# Fitting a nanobody to catechol 2,3-dioxygenase

How does a binder grip a surface with so few handles? This site on a bacterial catechol 2,3-dioxygenase offered mostly alanines, glycines, prolines and other nonpolar residues, along with exposed backbone and a glutamate. The problem was to cover the greasy parts while keeping the polar groups satisfied.

The target sequence was: MPHIAGIDHVQVAIPPGADEAARAFYGGVLGMAEIPKPAPLIASGGMWFQVGATQLHIGSQLDFKAAKKAHPAFLVDGYAGFCAQLSAGGVTVREEEPVAGRRRAGIEDPFGNRIELIEAARE

The starting nanobody was: QVQLVESGGGLVQAGGSLKVSCAASGRTISDYDMAWFRQAPGKEREFVSGILYFGYPTYADSVKGRFTISRDNTKNTVSLQMDSLKPEDTAVYYCAARKKSNSLRLKEEDMDYWGQGTQVTVSS

Modelled complex:
């Protein structure tokens, strides 16, 4: 039967001129592995990351406004340690009510985009 | 108006460790990029390490792997853990702050506020 098989990627918008800061945050602070964009797409700027089996695509938007509700939720191995590491760097980590027994927290990227961090399943 | 006060300087033997801290008052540092600079006698002040408002750290090549910068926005402090210290690290260490921006480069001329400095002396 034909069906949706999964999510290939998620797109996050950033303000124009913010590529360096975005790369530093998603690649540096969050530790995501940057992957090359296909050659025809390089001129548009931005960057792509591999996030588990899915990709995160970062690109600028001329009339950028951070979404207050829309957000990606990232699975985090070693949740408590990861959140502590973010806090030690000055990222505000807001613990939220667990969902299905899994801890979670909200953070923002440098541009005000909401991000959810959710504890990966226990072993 | 932001006031910056460094502490934690002192004398330490080569190979040792020291932590310097910078306490800010007047405003929260949450909207500021923070940096450490140092000036040795007879030399120009040079960049040591910085940490952007969103947590991204940067380091001068001469201190990478030995120094670790951190910030605590709730205590309004920035700290620099200095390990494997060398006599060449002897200097007055200054805390500096600039209003947040999208630039990763923490240039001396862009700093809006400076502390008075704290002396770090590394004996051989």
């Amino acid at each position: 039967m034909p069906h949706i098989a999964g999510i290939d990627h998620v797109q996050v918008a950033i303000p124009p001129g913010a590529d360096e800061a975005a790369r530093a945050f998603y690649g540096g602070v969050l530790g995501m592995a940057e992957i090359p964009k296909p050659a025809p797409l390089i001129a548009s700027g931005g960057m792509w990351f591999q996030v588990g089996a899915t990709q995160l695509h970062i690109g600028s938007q001329l009339d950028f406004k951070a979404a207050k509700k829309a957000h990606p939720a990232f699975l985090v191995d070693g949740y408590a340690g990861f959140c502590a590491q973010l806090s030690a760097g000055g990222v505000t980590v807001r613990e939220e009510e667990p969902v299905a027994g899994r801890r979670r927290a909200g953070i923002e990227d440098p541009f005000g985009n909401r991000i959810e961090l959710i504890e990966a399943a226990r072993e | 108006q932001v006031q910056l006060v460094e502490s934690g300087g002192g004398l330490v033997q080569a190979g040792g460790s020291l932590k310097v801290s910078c306490a800010a008052s007047g405003r929260t540092i949450s909207d500021y990029d923070m940096a450490w600079f140092r000036q040795a006698p007879g030399k120009e002040r040079e960049f040591v390490s910085g940490i952007l408002y969103f947590g991204y750290p940067t380091y001068a090549d001469s201190v990478k792997g030995r120094f670790t910068i951190s910030r605590d926005n709730t205590k309004n402090t920035v700290s620099l853990q200095m390990d494997s210290l060398k006599p060449e690290d002897t200097a007055v260490y200054y805390c500096a702050a600039r209003k947040k921006s999208n630039s990763l480069r923490l240039k001396e001329e862009d700093m809006d506020y400076w502390g008075q400095g704290t002396q770090v002396t590394v004996s051989s």

Every structure and effect described here was computed, and none was measured. Residues are numbered sequentially along each chain, without antibody conventions.

In the starting binder's CDR2 loop, Ile51 rested on target Gly89, while Tyr53 lay against target Pro110 and hydrogen-bonded to its backbone. Phe54 and Tyr56 covered neighbouring nonpolar surface. From CDR3, Leu104 touched target Glu20 and Ala24, and Arg105 formed a salt bridge with that glutamate. Framework residues Arg71 and Asn73 hydrogen-bonded to the target backbone at Ala88 and Gly90, respectively.

## 1. Phe54Val and Asn102Leu

Phe54Val in CDR2 and Asn102Leu in CDR3 rendered the binder far less potent in predicted binding than the start. Phe54 had nestled against target Ala21, Ala24, Phe25 and Pro110, whereas Asn102 only grazed the site. The mutant could not be placed reliably, so its contacts were unknown, but valine was plausibly too small to replace the ring.

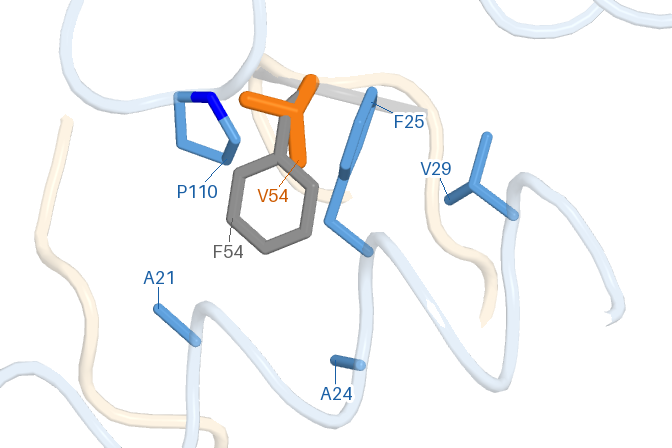
Phe54Val is overlaid on the earlier pose, with the old side chain gray, the new one orange, and target residues including Ala21, Phe25 and Pro110 blue. Here and below, any dashes link polar atoms that lie close in one sampled model; the text follows the consensus of the predictions, so the two can differ.

## 2. Ile51Met, Phe54Leu and Tyr56Ile

Ile51Met, Phe54Leu and Tyr56Ile seemed to diminish predicted affinity sharply. Tyr56 had covered target Ala24, Gly28 and Val29, and both it and Phe54 lost their rings. No dependable binding arrangement emerged. All the replacements were hydrophobic, which suggested that greasiness alone was not enough in CDR2.

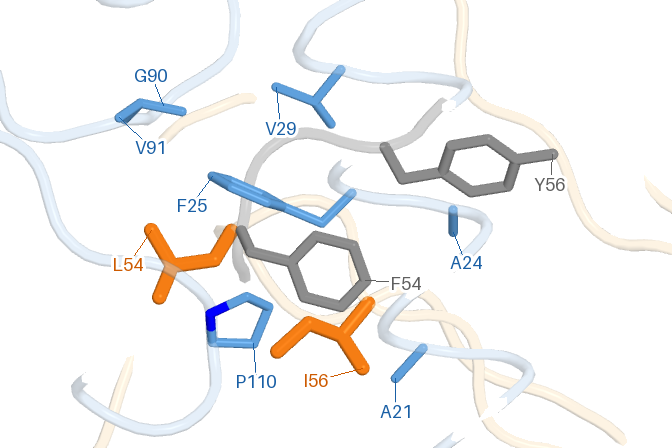
Phe54Leu and Tyr56Ile appear with target Ala24, Phe25, Val29 and Pro110.

## 3. Phe54Val and Leu104His

With Phe54Val and Leu104His, the modelled binder may well have bound far less avidly than the start. Besides shrinking position 54, this design put a polar ring where leucine had met target Glu20 and Ala24. Its placement was uncertain, and either mutation could have been responsible.

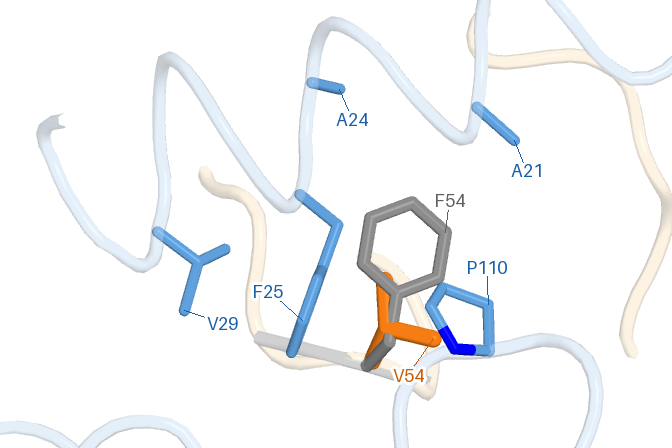
Phe54Val is superimposed on the earlier pose beside target Ala21, Ala24 and Phe25.

## 4. Tyr53Phe, Gly55Ala and Leu104Ile

Tyr53Phe, Gly55Ala and Leu104Ile, compared with the start, were predicted to enhance affinity. Phe53 gave up tyrosine's hydrogen bond but still leaned on target Pro110. Ala55, with its added methyl group, settled against target Gly89, which glycine had only brushed. Ile104 kept target Glu20 and exchanged Ala24 for Ala21.

Elsewhere, binder Asn102 came to rest on target Phe111, while binder Ile51 eased away from Gly89. Snugger nonpolar packing may have outweighed the lost bond, though no single mutation could be credited. All three were carried forward as the best design so far.

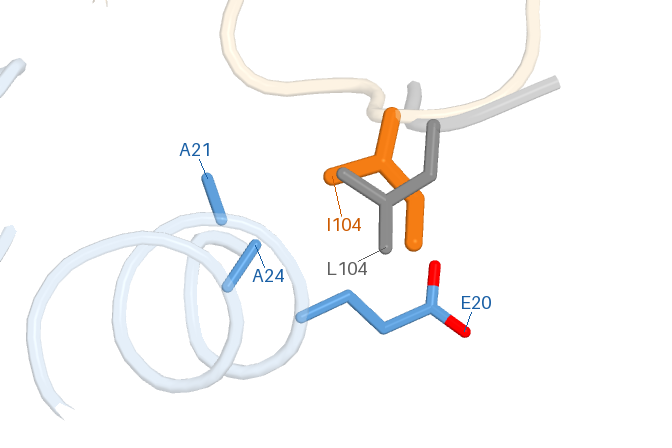
Leu104Ile is shown with target Glu20, Ala21 and Ala24.

## 5. Phe54Leu, Tyr56Asp and Arg105Met

Once Phe54Leu, Tyr56Asp and Arg105Met were made, the predicted interaction was severely undermined. Methionine could not reproduce arginine's salt bridge to target Glu20, and aspartate brought charge to a position that had faced nonpolar Ala24 and Val29. With no trustworthy complex, these remained possible causes, as did the missing Phe54 ring.

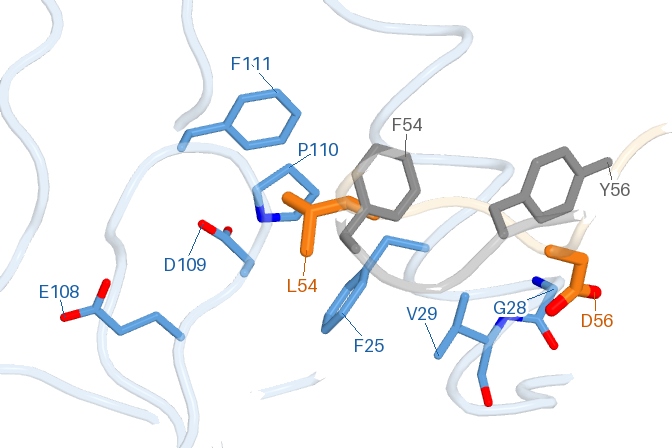
Phe54Leu and Tyr56Asp are laid onto the earlier pose near target Phe25, Val29 and Pro110.

## 6. Phe53Trp and Ala55Ser

Phe53Trp and Ala55Ser rendered the binder much less potent in the prediction than design 4, and left its position unresolved. Tryptophan may have been too bulky where Phe53 met target Pro110, or serine's hydroxyl may have been costly to bury against target Gly89.

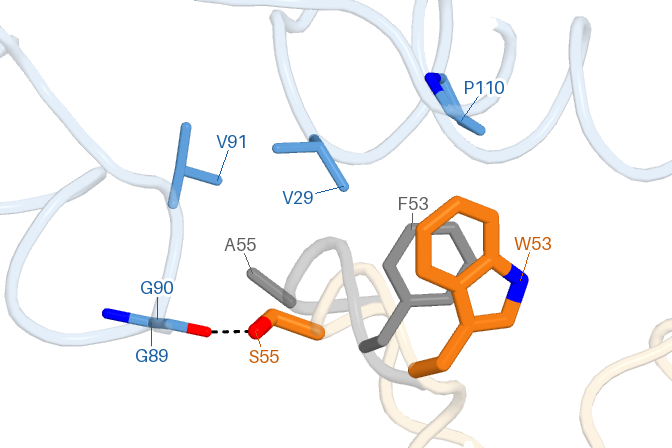
Phe53Trp and Ala55Ser appear with target Gly89, Gly90 and Pro110.

## 7. Asn102Ile and Glu108Pro

Asn102Ile and Glu108Pro, both in CDR3, seemed to enhance computed affinity over design 4. Ile102 kept the contact with target Phe111 and also pressed against Ala18, a nonpolar pair that plausibly suited a branched hydrocarbon better than an amide. Binder position 108 had no consistent contact before or after, so contacts could not explain any contribution from proline. Both mutations were kept, making this the best design so far.

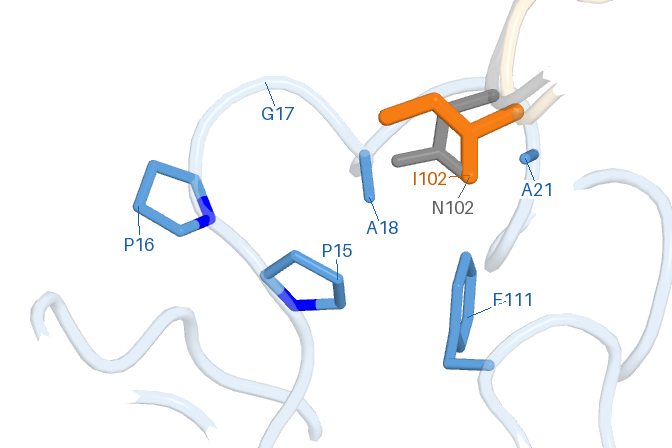
Asn102Ile is shown with target Gly17, Ala18, Ala21 and Phe111.

## 8. Ile51Gly, Phe54Trp and Ile102Leu

With Ile51Gly, Phe54Trp and Ile102Leu, the binder was expected to bind far less avidly than design 7. No clear binding mode was found. Tryptophan might have overfilled the space by target Phe25, glycine might have loosened CDR2, and leucine presented a different shape to target Ala18 and Phe111.

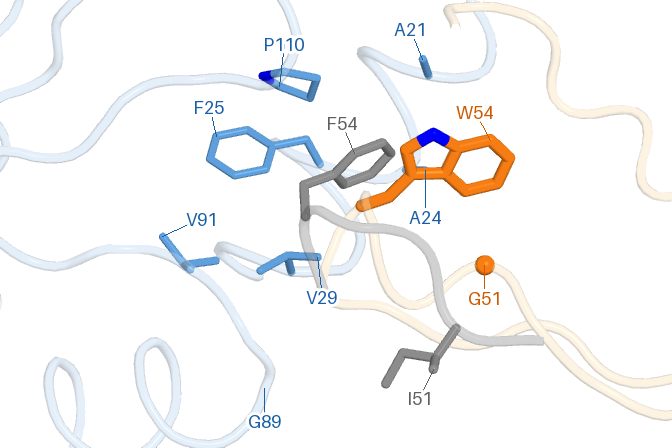
Phe54Trp and Ile51Gly are overlaid on the earlier pose with target Phe25, Gly89 and Pro110.

## 9. Phe53Leu and Phe54Leu

Phe53Leu and Phe54Leu, compared with the best design so far, were predicted to reduce affinity greatly. Both rings had touched target Pro110, and flat aromatic faces often pair well with proline. Leucine offered no such face, a possible explanation that the poorly defined complex could not confirm.

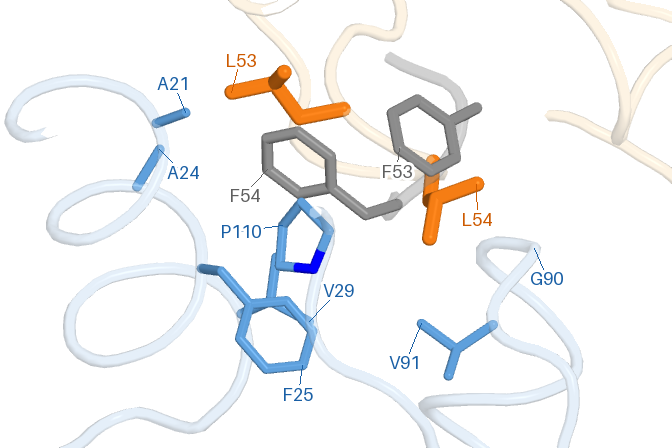
Phe53Leu and Phe54Leu are superimposed on the earlier pose near target Phe25, Val91 and Pro110.

## 10. Phe54Leu, Ala55Asn and Ile104Leu

Once Phe54Leu, Ala55Asn and Ile104Leu were introduced, the modelled interaction was badly weakened, with no reliable geometry. Leucine at 104 had been accommodated in the starting design, so suspicion fell more on the lost ring, or on the larger, polar amide where alanine had met target Gly89.

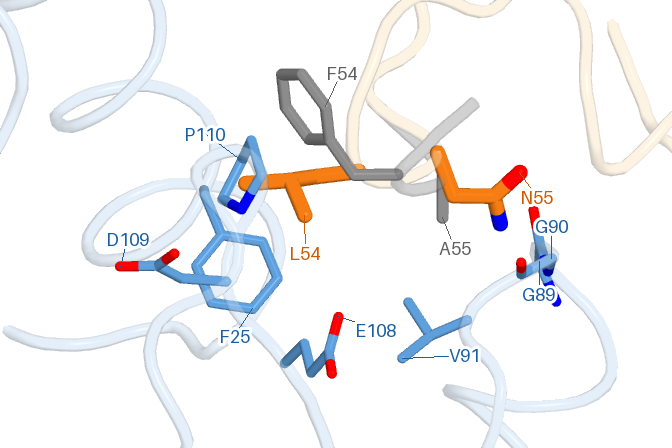
Phe54Leu and Ala55Asn are laid onto the earlier pose beside target Phe25, Gly89 and Pro110.

## 11. Ala55Phe and Ile104Ala

Ala55Phe and Ile104Ala rendered predicted binding far weaker than in design 7. One mutation put a ring where a methyl had fitted against target Gly89, and the other trimmed the side chain that reached target Glu20 and Ala21. Crowding and lost packing were both plausible, although the new contacts could not be established.

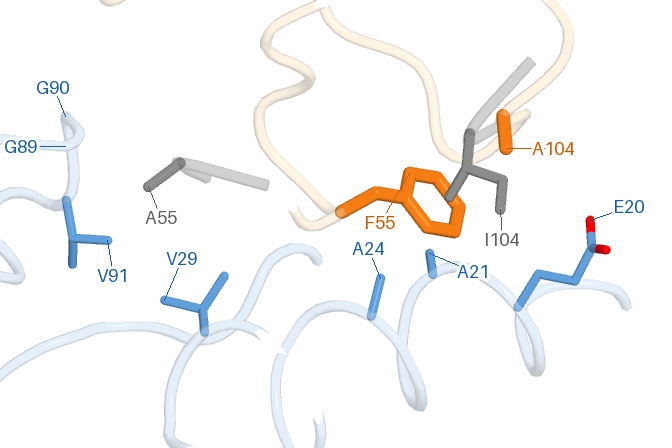
Ala55Phe and Ile104Ala are overlaid on the earlier pose with target Glu20, Ala21 and Gly89.

## 12. Ala55Phe and Tyr56Phe

Ala55Phe and Tyr56Phe seemed to diminish modelled affinity steeply, leaving no convincing complex. Position 56 retained the ring that had lain on target Ala24 and Val29. Bulk at 55 was therefore the likelier cause, though a role for the missing hydroxyl could not be excluded.

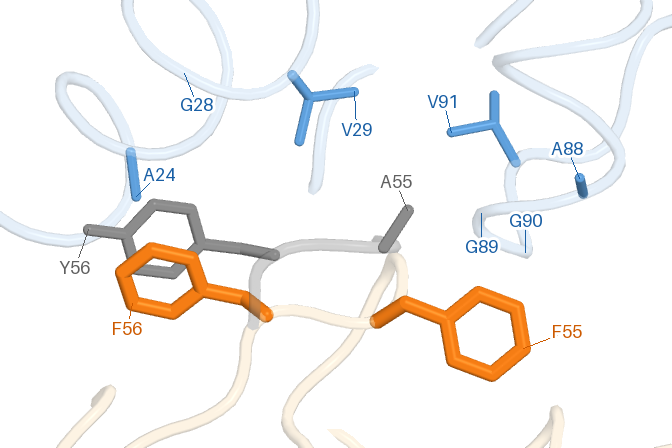
Ala55Phe and Tyr56Phe appear with target Ala24, Val29 and Gly89.

## 13. Phe54Leu, Tyr56Asp and Ile102Glu

With Phe54Leu, Tyr56Asp and Ile102Glu, the modelled binder may well have bound much less avidly. Acids replaced side chains that had covered target Ala24, Val29, Ala18 and Phe111. The binder's orientation was uncertain, but stripping water from carboxylates is costly, and target Glu20 might also have repelled them.

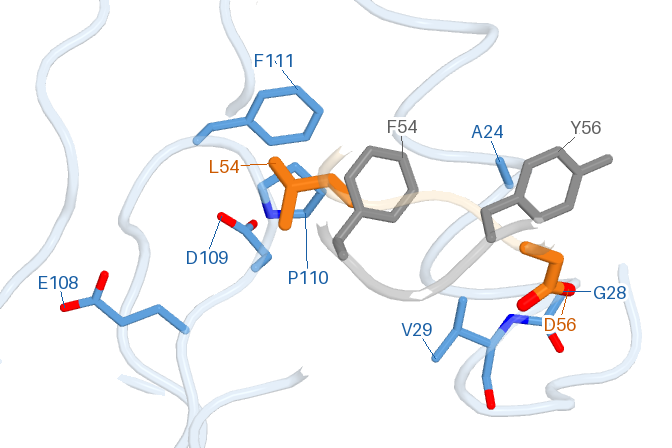
Phe54Leu and Tyr56Asp are superimposed on the earlier pose near target Ala24, Val29 and Pro110.

## 14. Phe53Tyr, Ala55Gly and Ile102Asn

Phe53Tyr, Ala55Gly and Ile102Asn, compared with the best design so far, were predicted to reduce affinity greatly. These reversions still gave an interpretable complex. Tyr53 touched target Pro110 without regaining its hydrogen bond, Gly55 formed a backbone hydrogen bond with target Gly89, and Asn102 kept target Phe111 but lost Ala18.

Binder Phe54 also traded target Ala21 for Val29, and binder Asn73 lost its bond to Gly90. Together, the three nonpolar residues apparently supported a fit that the new hydrogen bond could not replace.

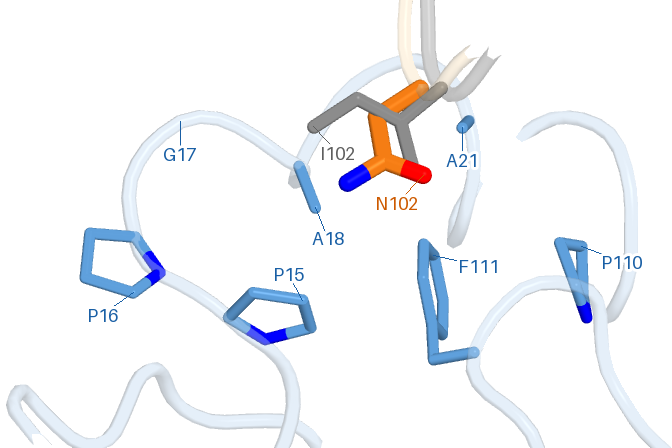
Ile102Asn is shown with target Ala18, Ala21 and Phe111.

## 15. Phe54Tyr, Ala55Ser and Tyr56Phe

Once Phe54Tyr, Ala55Ser and Tyr56Phe were made, the computed interaction was deeply undermined. Hydroxyls arrived at positions that had faced target Phe25 and Gly89, while position 56 lost its own. Burying unpartnered polar groups might have been the trouble, but no reliable structure was available to check.

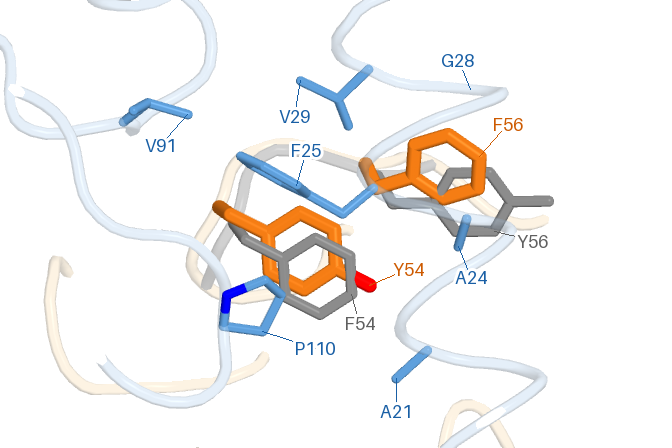
Phe54Tyr and Tyr56Phe are laid onto the earlier pose with target Ala24, Phe25 and Val29.

## 16. Phe53Leu, Tyr56Asn and Ile102Met

Phe53Leu, Tyr56Asn and Ile102Met rendered the binder far less potent in predicted binding than design 7, with no settled placement. The rings that had met target Pro110 and Val29 were gone, and flexible methionine replaced isoleucine by target Phe111. Any of these could have spoiled the fit.

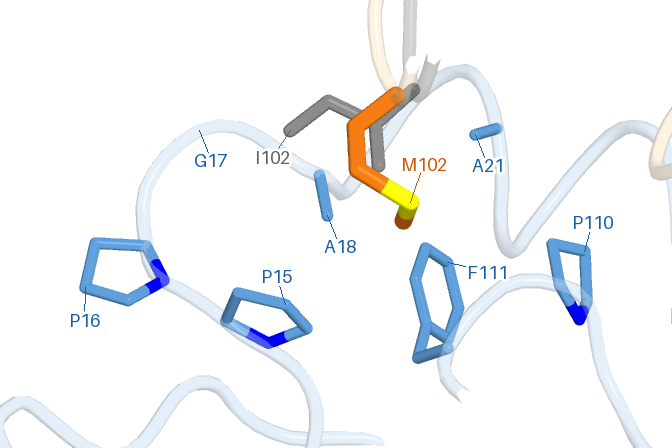
Ile102Met is overlaid on the earlier pose beside target Ala18, Ala21 and Phe111.

## What this target wanted

Design 7 was the overall best, with predicted binding far better than the start, although its modelled interface was only moderately certain. It carried Tyr53Phe, Gly55Ala, Asn102Ile, Leu104Ile and Glu108Pro.

Its sequence was: QVQLVESGGGLVQAGGSLKVSCAASGRTISDYDMAWFRQAPGKEREFVSGILFFAYPTYADSVKGRFTISRDNTKNTVSLQMDSLKPEDTAVYYCAARKKSISIRLKPEDMDYWGQGTQVTVSS

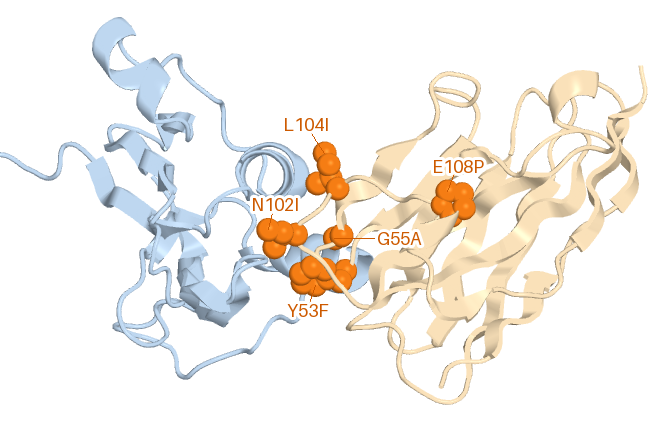
The final complex has the target in pale blue and the binder in pale orange, with side chains that differ from the start as orange spheres.

The predictions favored an aromatic CDR2: Phe53 on target Pro110, Phe54 among target Ala21, Ala24, Phe25 and Pro110, and Tyr56 over target Ala24 and Val29, with a small Ala55 against target Gly89. In CDR3 they favored isoleucines, at 102 against target Ala18 and Phe111 and at 104 against target Glu20 and Ala21. The binder also retained Arg105's salt bridge to Glu20, Asn73's hydrogen bond to Gly90 and Arg71's contact with Gly89.

The predictions disfavored every design that replaced Phe54, whether with a smaller, larger or more polar residue. They also went against designs with bulk or polarity at 55, acids at 56 or 102, or no ring at 53 or 56. Because mutations always came in groups, these preferences were inferences, but they pointed to closely fitted nonpolar side chains, with charge placed where the target offered a partner.